Minibinder variants against a Fes1 domain-containing protein

The target is the nucleotide exchange factor Fes1 domain-containing protein from Dothideomycetes.

Target sequence: MNDPNLNTLLKWSVENSKVSEGAEPPKTQLNAEALAALFGGNMKSDAQMMKDNMEVIKREECDLEDRITAFDNFEQLIENLDNANNLESLNLWIPLIAQLESKEAEMRRYAAWCIGTAVQNNIKTQEKLLVLGAIPTLVRLATGSDETKVKKKAITALSSSVRNFQPALDDAMAHVPDEHKPSEALDANDMDSVDLLINKLRASL

Starting binder, the first reference: SREDDDNHPLRPRRRREAMSPAEKERRAKIRQIEFLAQELRILQKGGAGDFTAQIAFIESLIAALKAQ

The two are predicted to dock like this:
């Protein structure tokens, strides 16, 4: 455990643990002192919070509830465009994409949800997702035997991945099973054209 | 809800519109303190120690920040 804010809080807590003998904890003054100690020195950046939450997400020995909580916090952080764009520099794409293959349905669902959030209306992250080879995995989740809640998120992530970005649409079409594939050649810059694929996938749910 | 089932990719992303710098900072503090509580719970479940008093204290801090 290498969280300096946790270490600071634990040190403060030990130094002030004597309150149970003759003082009434917690008090407003103790709360103010703890807040000042934590935030007077070091607030974590969003980048650090993203890294810290990903460490919990990756930890298969953690209870599923704790991993889901960390993933939900991670999703909220990457709703911010700058944070989504920082996934690459923070080396967070690969562990995020790896969760599409988790044995836990909720982890697969959150991975697809986060990917969809990261690439929505965002060419920079769409390009990175393609280069990392994640499109075939999203297609497999969207068209396979996964739980409906996972398939819904995979379809939404796929939709955001391909719109206005022809190389991703071409990669997706190369992997979509024939039973789900529109007969038309699709144009990523034409939303009605992309909807031929996406609506067909959603109808198959 | 934050999870948008009627999601069209060309719709504007949900944003923290009209949020003051003070409210952004307050939310960031709450998020960080909540993560500290989660770390202690994980450590306790893993057998690293008994952090019941520390977790209770952190929960009082979260409540104080949310009440502001």
């Amino acid at each position: 455990m290498n969280d300096p804010n946790l270490n600071t809080l634990l040190k403060w807590s030990v130094e002030n643990s004597k309150v149970s003998e003759g003082a009434e904890p917690p008090k407003t003054q103790l709360n103010a002192e703890a807040l000042a100690a934590l935030f007077g020195g070091n607030m974590k950046s969003d980048a650090q919070m993203m890294k810290d939450n990903m460490e919990v997400i990756k930890r298969e020995e953690c209870d599923l509830e704790d991993r889901i909580t960390a993933f939900d916090n991670f999703e909220q952080l990457i709703e911010n465009l700058d944070n989504a764009n920082n996934l690459e520099s923070l080396n967070l794409w690969i562990p995020l994409i790896a969760q599409l293959e988790s044995k836990e349905a909720e982890m697969r669902r959150y991975a697809a949800w986060c990917i969809g959030t990261a690439v929505q209306n965002n060419i920079k992250t769409q390009e990175k997702l393609l280069v990392l080879g994640a499109i075939p995995t999203l297609v497999r989740l969207a068209t396979g035997s996964d739980e409906t809640k996972v398939k819904k998120k995979a379809i939404t992530a796929l939709s955001s991945s391909v719109r206005n970005f022809q190389p991703a649409l071409d990669d997706a079409m190369a992997h979509v099973p024939d039973e789900h594939k529109p007969s038309e050649a699709l144009d990523a810059n034409d939303m009605d054209s992309v909807d031929l694929l996406i609506n067909k996938l959603r109808a198959s749910l | 809800s934050r999870e948008d089932d009627d999601n069209h990719p060309l719709r504007p992303r949900r944003r923290r519109e009209a949020m003051s710098p003070a409210e952004k900072e307050r939310r960031a503090k709450i998020r960080q303190i909540e993560f500290l509580a989660q770390e202690l719970r994980i450590l306790q479940k893993g057998g690293a120690g008994d952090f019941t008093a520390q977790i209770a204290f952190i929960e009082s801090l979260i409540a104080a920040l949310k009440a502001q």

All structures and binding changes here are computed predictions, not measurements.

Q: How does the R16Y mutant bind compared with the reference?

A: It is predicted to bind more tightly and becomes the reference. In the binder's first helix, R16 only grazes target N80. Tyrosine lies against target E79 and N80 and hydrogen-bonds to N80, so a ring with a polar tip probably suits this patch. Binder R15 also gains a salt bridge to target E79.

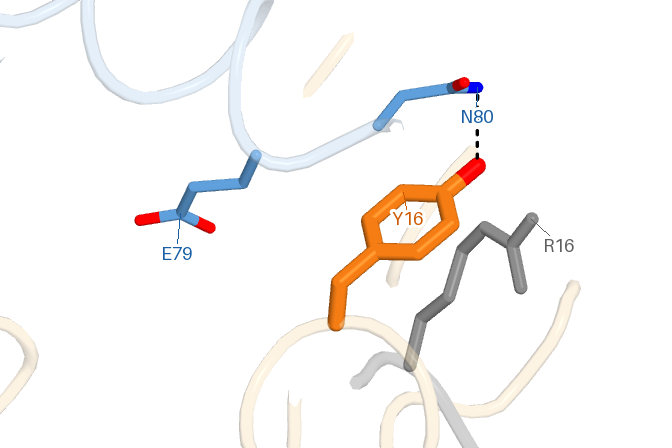
R16Y, with the old side chain in gray, the new one in orange, and target E79 and N80 in blue. Throughout, dashed lines are the polar contacts of just the one model drawn; the text goes by what most predictions agree on, which may be fewer bonds.

Q: Which direction does binding move with K45R?

A: Sharply downward, in the prediction, so K45 stays. This second-helix lysine forms a salt bridge with target D63. Arginine still touches D63 but pairs with target D66, while binder R31 leaves target Q76 for D46. Keeping the charge evidently does not preserve the geometry.

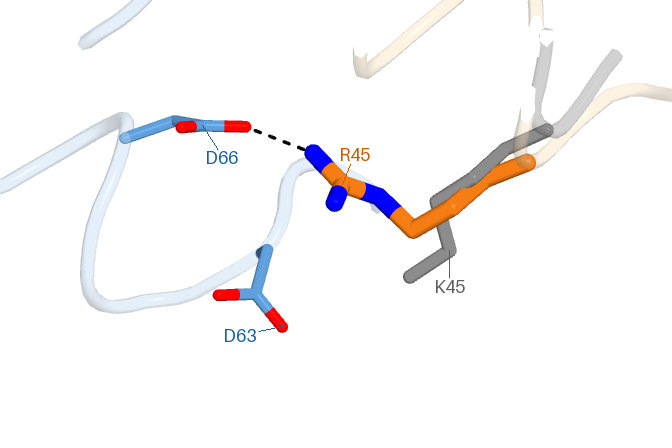
K45R beside target D63 and D66.

Q: How does Q54H change binding?

A: It severely erodes predicted binding and is dropped. Q54, in the binder's third helix, hydrogen-bonds to target S13. Histidine may be unable to reproduce that bond, but the mutant cannot be placed reliably, so the cause is uncertain.

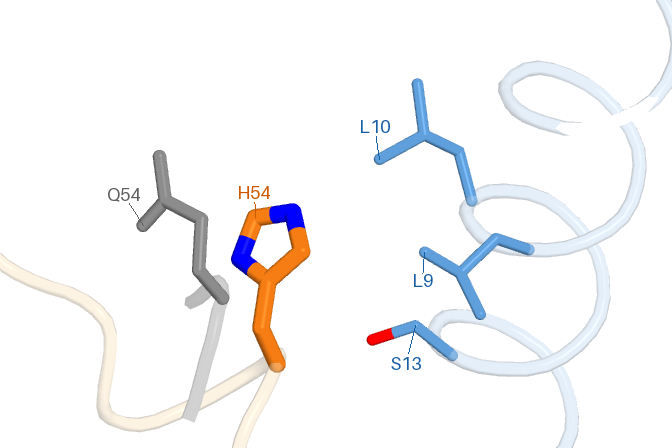
Q54H with target L9, L10 and S13.

Q: True or false: with R2D, the binder no longer binds as well as the reference.

A: False; modelled binding is about equal, and R2 stays. This loop arginine forms salt bridges with target D72, E75 and E79. Aspartate pairs with target R109 and K153 instead, apparently trading one charged patch for another.

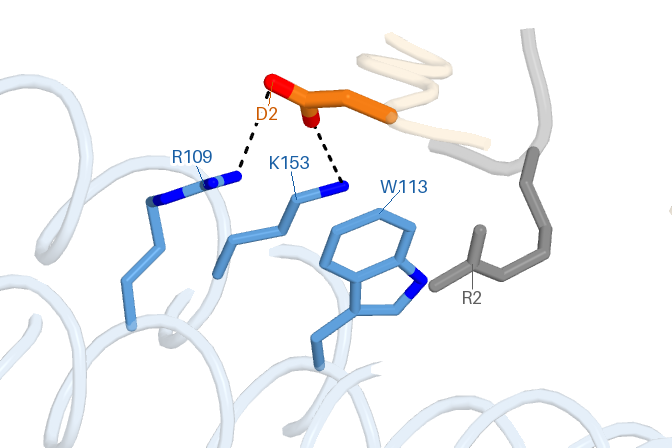
R2D near target R109, W113 and K153, with the old binder laid onto the new pose.

Q: Is there any binding benefit from I33L?

A: Yes, a predicted benefit, and this mutant becomes the reference. The second-helix isoleucine touches target L35, whereas leucine rests against target F39. Both are hydrophobic and equal in size, so leucine's different branching probably fits this surface better.

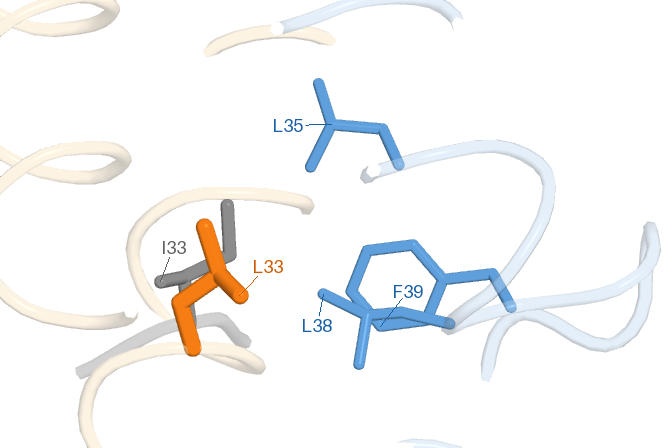
I33L among target L35, L38 and F39.

Q: What would you anticipate from R15N?

A: A decline in predicted binding, so R15 stays. The first-helix arginine forms a salt bridge with target E79. Asparagine makes no lasting contact, presumably because it lacks both the reach and the charge.

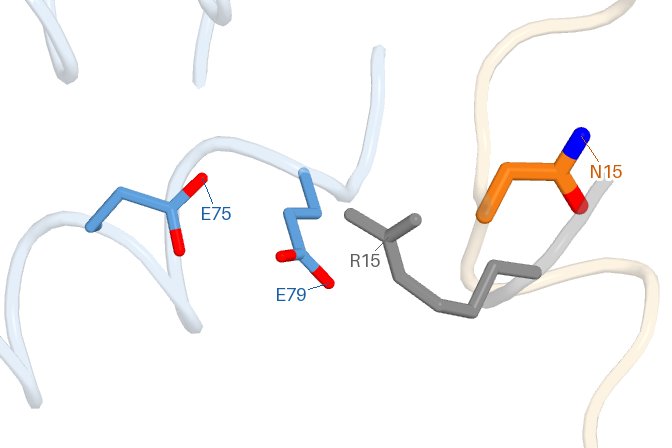
R15N near target E75 and E79.

Q: How does the A28H mutant compare with the reference?

A: It is predicted to bind far more weakly and is set aside. The second-helix alanine just brushes target M43. Histidine presses against M43 and hydrogen-bonds to target D46 and the K44 backbone, but binder R31 loses target N73 and Q76 and turns to D46. That rearrangement may outweigh the added bonds.

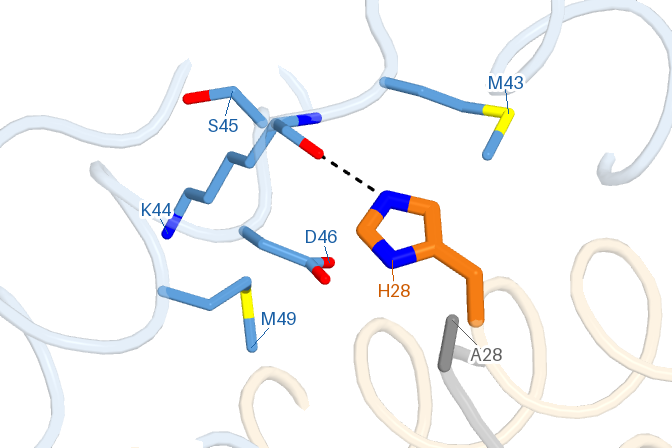
A28H with target M43, K44 and D46.

Q: Which way does binding move with Q32D?

A: Steeply downward, as computed, so Q32 stays. This second-helix glutamine nestles among target F39, M43, K44 and M49 and hydrogen-bonds to the K44 backbone. The mutant yields no trustworthy structure, though a shorter, charged side chain plausibly suits these largely nonpolar neighbours poorly.

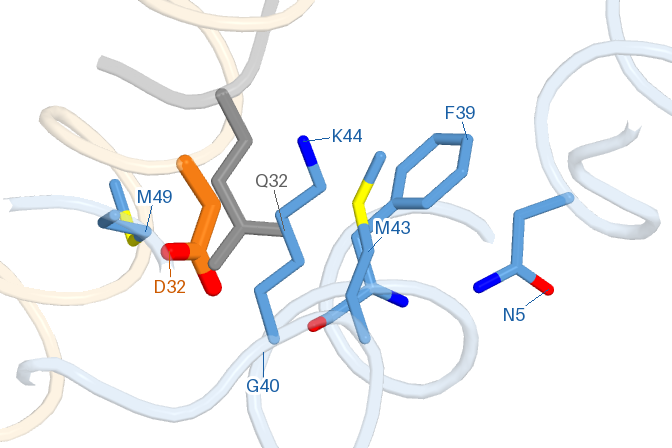
Q32D among target F39, M43, K44 and M49.

Q: Briefly, what does Q32Y do to binding?

A: It greatly erodes predicted binding and is not kept. Tyrosine retains glutamine's neighbours and hydrogen-bonds to target D3 and N5, but gives up the bond to the target K44 backbone. Binder R31 also loses its bond to target Q76. Together, the two substitutions suggest that this site needs glutamine's size and neutral amide.

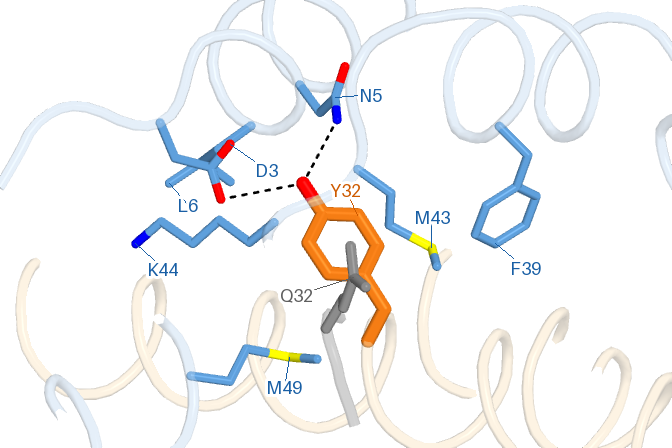
Q32Y with target D3, N5, F39, M43, K44 and M49.

Q: True or false: with E3K, the binder no longer matches the reference.

A: False; it is expected to bind about as well, and E3 stays. The loop glutamate pairs with target R109 and touches W113 and K153, while lysine finds no steady partner. New contacts elsewhere, including a bond from binder N7 to target S159, may compensate.

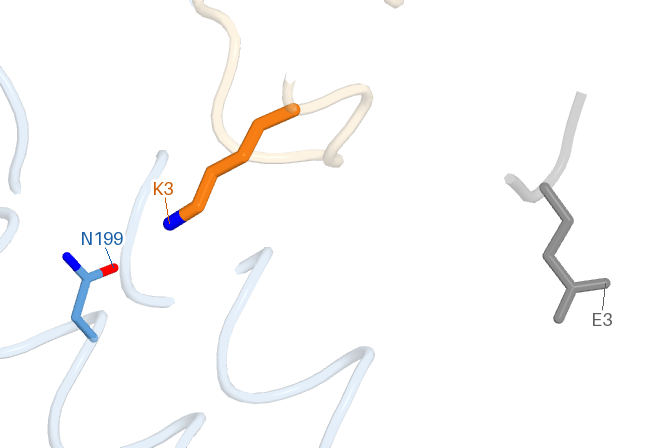
E3K and target N199, with the old binder laid onto the new pose.

Q: Does E34H bring any binding benefit?

A: None; it is a predicted liability, and E34 stays. The second-helix glutamate sits against target T69 and hydrogen-bonds to N73. Histidine merely skims N73, and binder Q38 loses its bond to the target D66 backbone. These losses probably explain the decline.

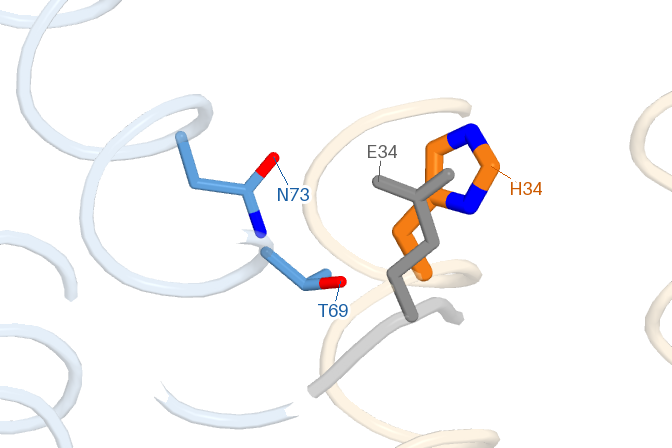
E34H beside target T69 and N73.

Q: What outcome would you expect from Y16G?

A: A decline in modelled binding, so Y16 stays. Glycine gives up tyrosine's contacts with target E79 and N80 and may also loosen the first helix. This supports the idea that the tyrosine itself contributes, beyond simply replacing arginine.

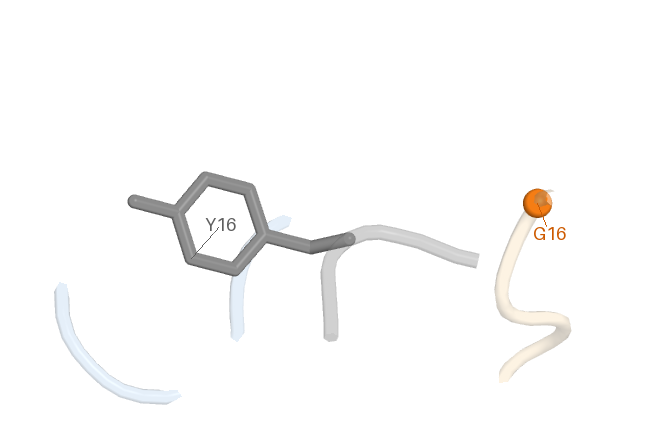
Y16G, with the old binder laid onto the new pose and no target residue close enough to draw.

Q: How does the A64Q mutant bind relative to the reference?

A: Much as the reference does, by prediction, so A64 stays. The third-helix alanine hardly reaches target N31, whereas glutamine touches it and forms a hydrogen bond. Such a bond may gain little over the ones both groups could make with water.

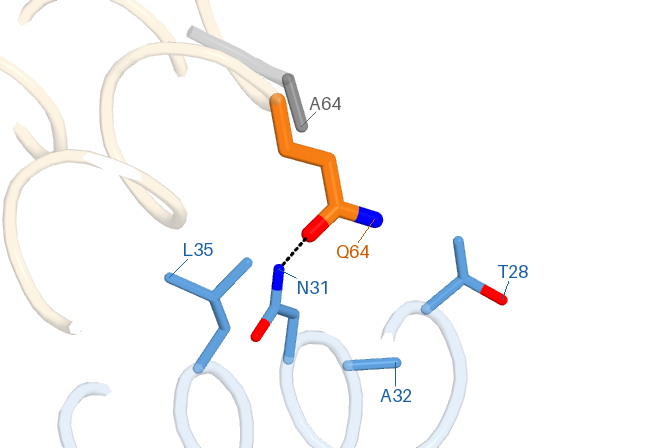
A64Q near target T28, N31, A32 and L35.

Q: In which direction does R14E move binding?

A: Upward, in the prediction, and this mutant becomes the reference. The first-helix arginine has no stable target partner, while glutamate hydrogen-bonds to target Q120. Binder R11 gains a bond to target S160 and binder P12 meets target T117, although binder E3 loses contacts. The benefit may come from this whole stretch resettling.

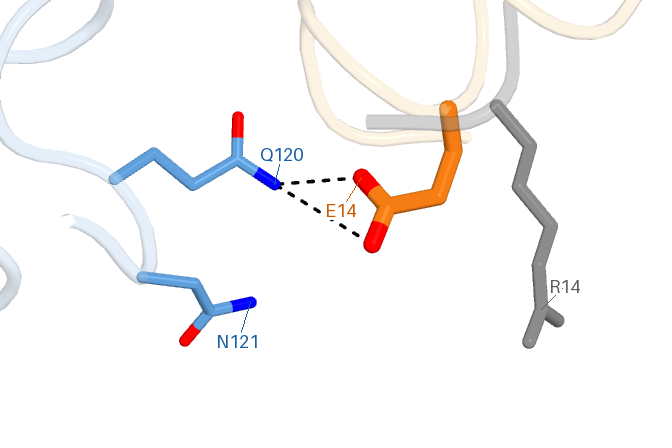
R14E beside target Q120 and N121.

Q: In short, how does E14T change binding?

A: It erodes predicted binding, so E14 stays. Threonine bonds to the target E79 backbone in place of Q120, and the contacts of binder R11 with target S160 and binder P12 with target T117 disappear. Glutamate's reach to Q120 seems to support that arrangement.

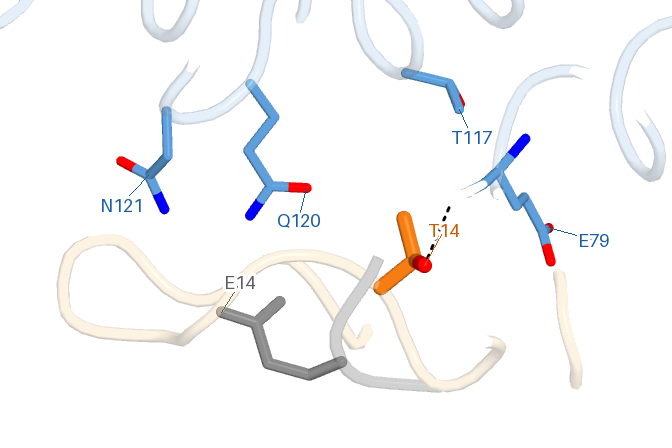
E14T with target E79, T117, Q120 and N121.

Q: True or false: with R11S, the binder no longer binds as well as the reference.

A: False; computed binding is about the same, and R11 stays. The loop arginine touches target Q120 and hydrogen-bonds to S160. Serine bonds to Q120, binder E14 loses its own bond there, and the binder R2 backbone gains bonds to target R109 and Y110. The exchanges appear to cancel.

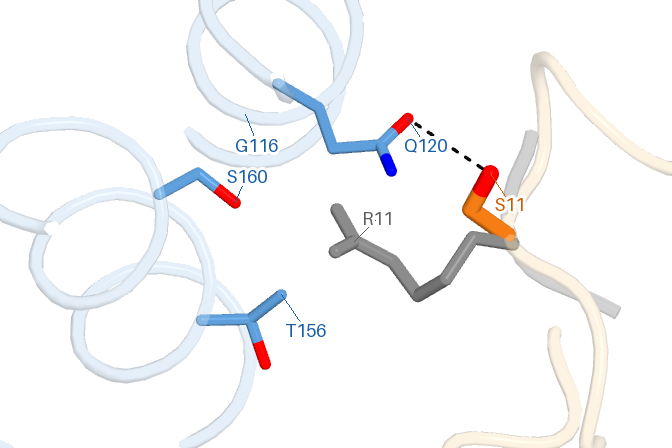
R11S among target G116, Q120, T156 and S160.

The best design overall is R14E+R16Y+I33L. It is predicted to bind far better than the start, and its interface is modelled with confidence.

Final sequence: SREDDDNHPLRPRERYEAMSPAEKERRAKIRQLEFLAQELRILQKGGAGDFTAQIAFIESLIAALKAQ

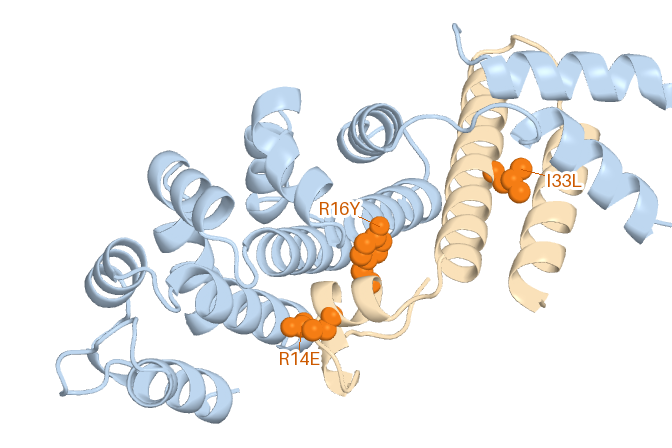
The whole final complex, with the target pale blue, the binder pale orange and the side chains changed by R14E+R16Y+I33L as orange spheres.

Q: What does this target want from a binder?

A: The predictions favor a closely fitted second helix. That means glutamine at binder position 32 for the target K44 backbone, leucine at 33 against target F39, glutamate at 34 for target N73, lysine at 45 for target D63, and a small residue at 28.

In the first helix, they favor glutamate at 14 for target Q120 and tyrosine at 16 against target E79 and N80. Arginine is preferred to asparagine at 15, although its salt bridge is absent from the final model. The same caveat applies to the hydrogen bond of third-helix glutamine 54, which is strongly preferred to histidine. Binder positions 2, 3, 11 and 64 each tolerate the one alternative tried.

The predictions argue against histidine at 28 or 34, aspartate or tyrosine at 32, arginine at 45, threonine at 14 and glycine at 16. They also suggest avoiding edits that draw binder R31 from target Q76 toward D46, a shift shared by several mutants with weaker predicted binding, even where the edited residue gains hydrogen bonds.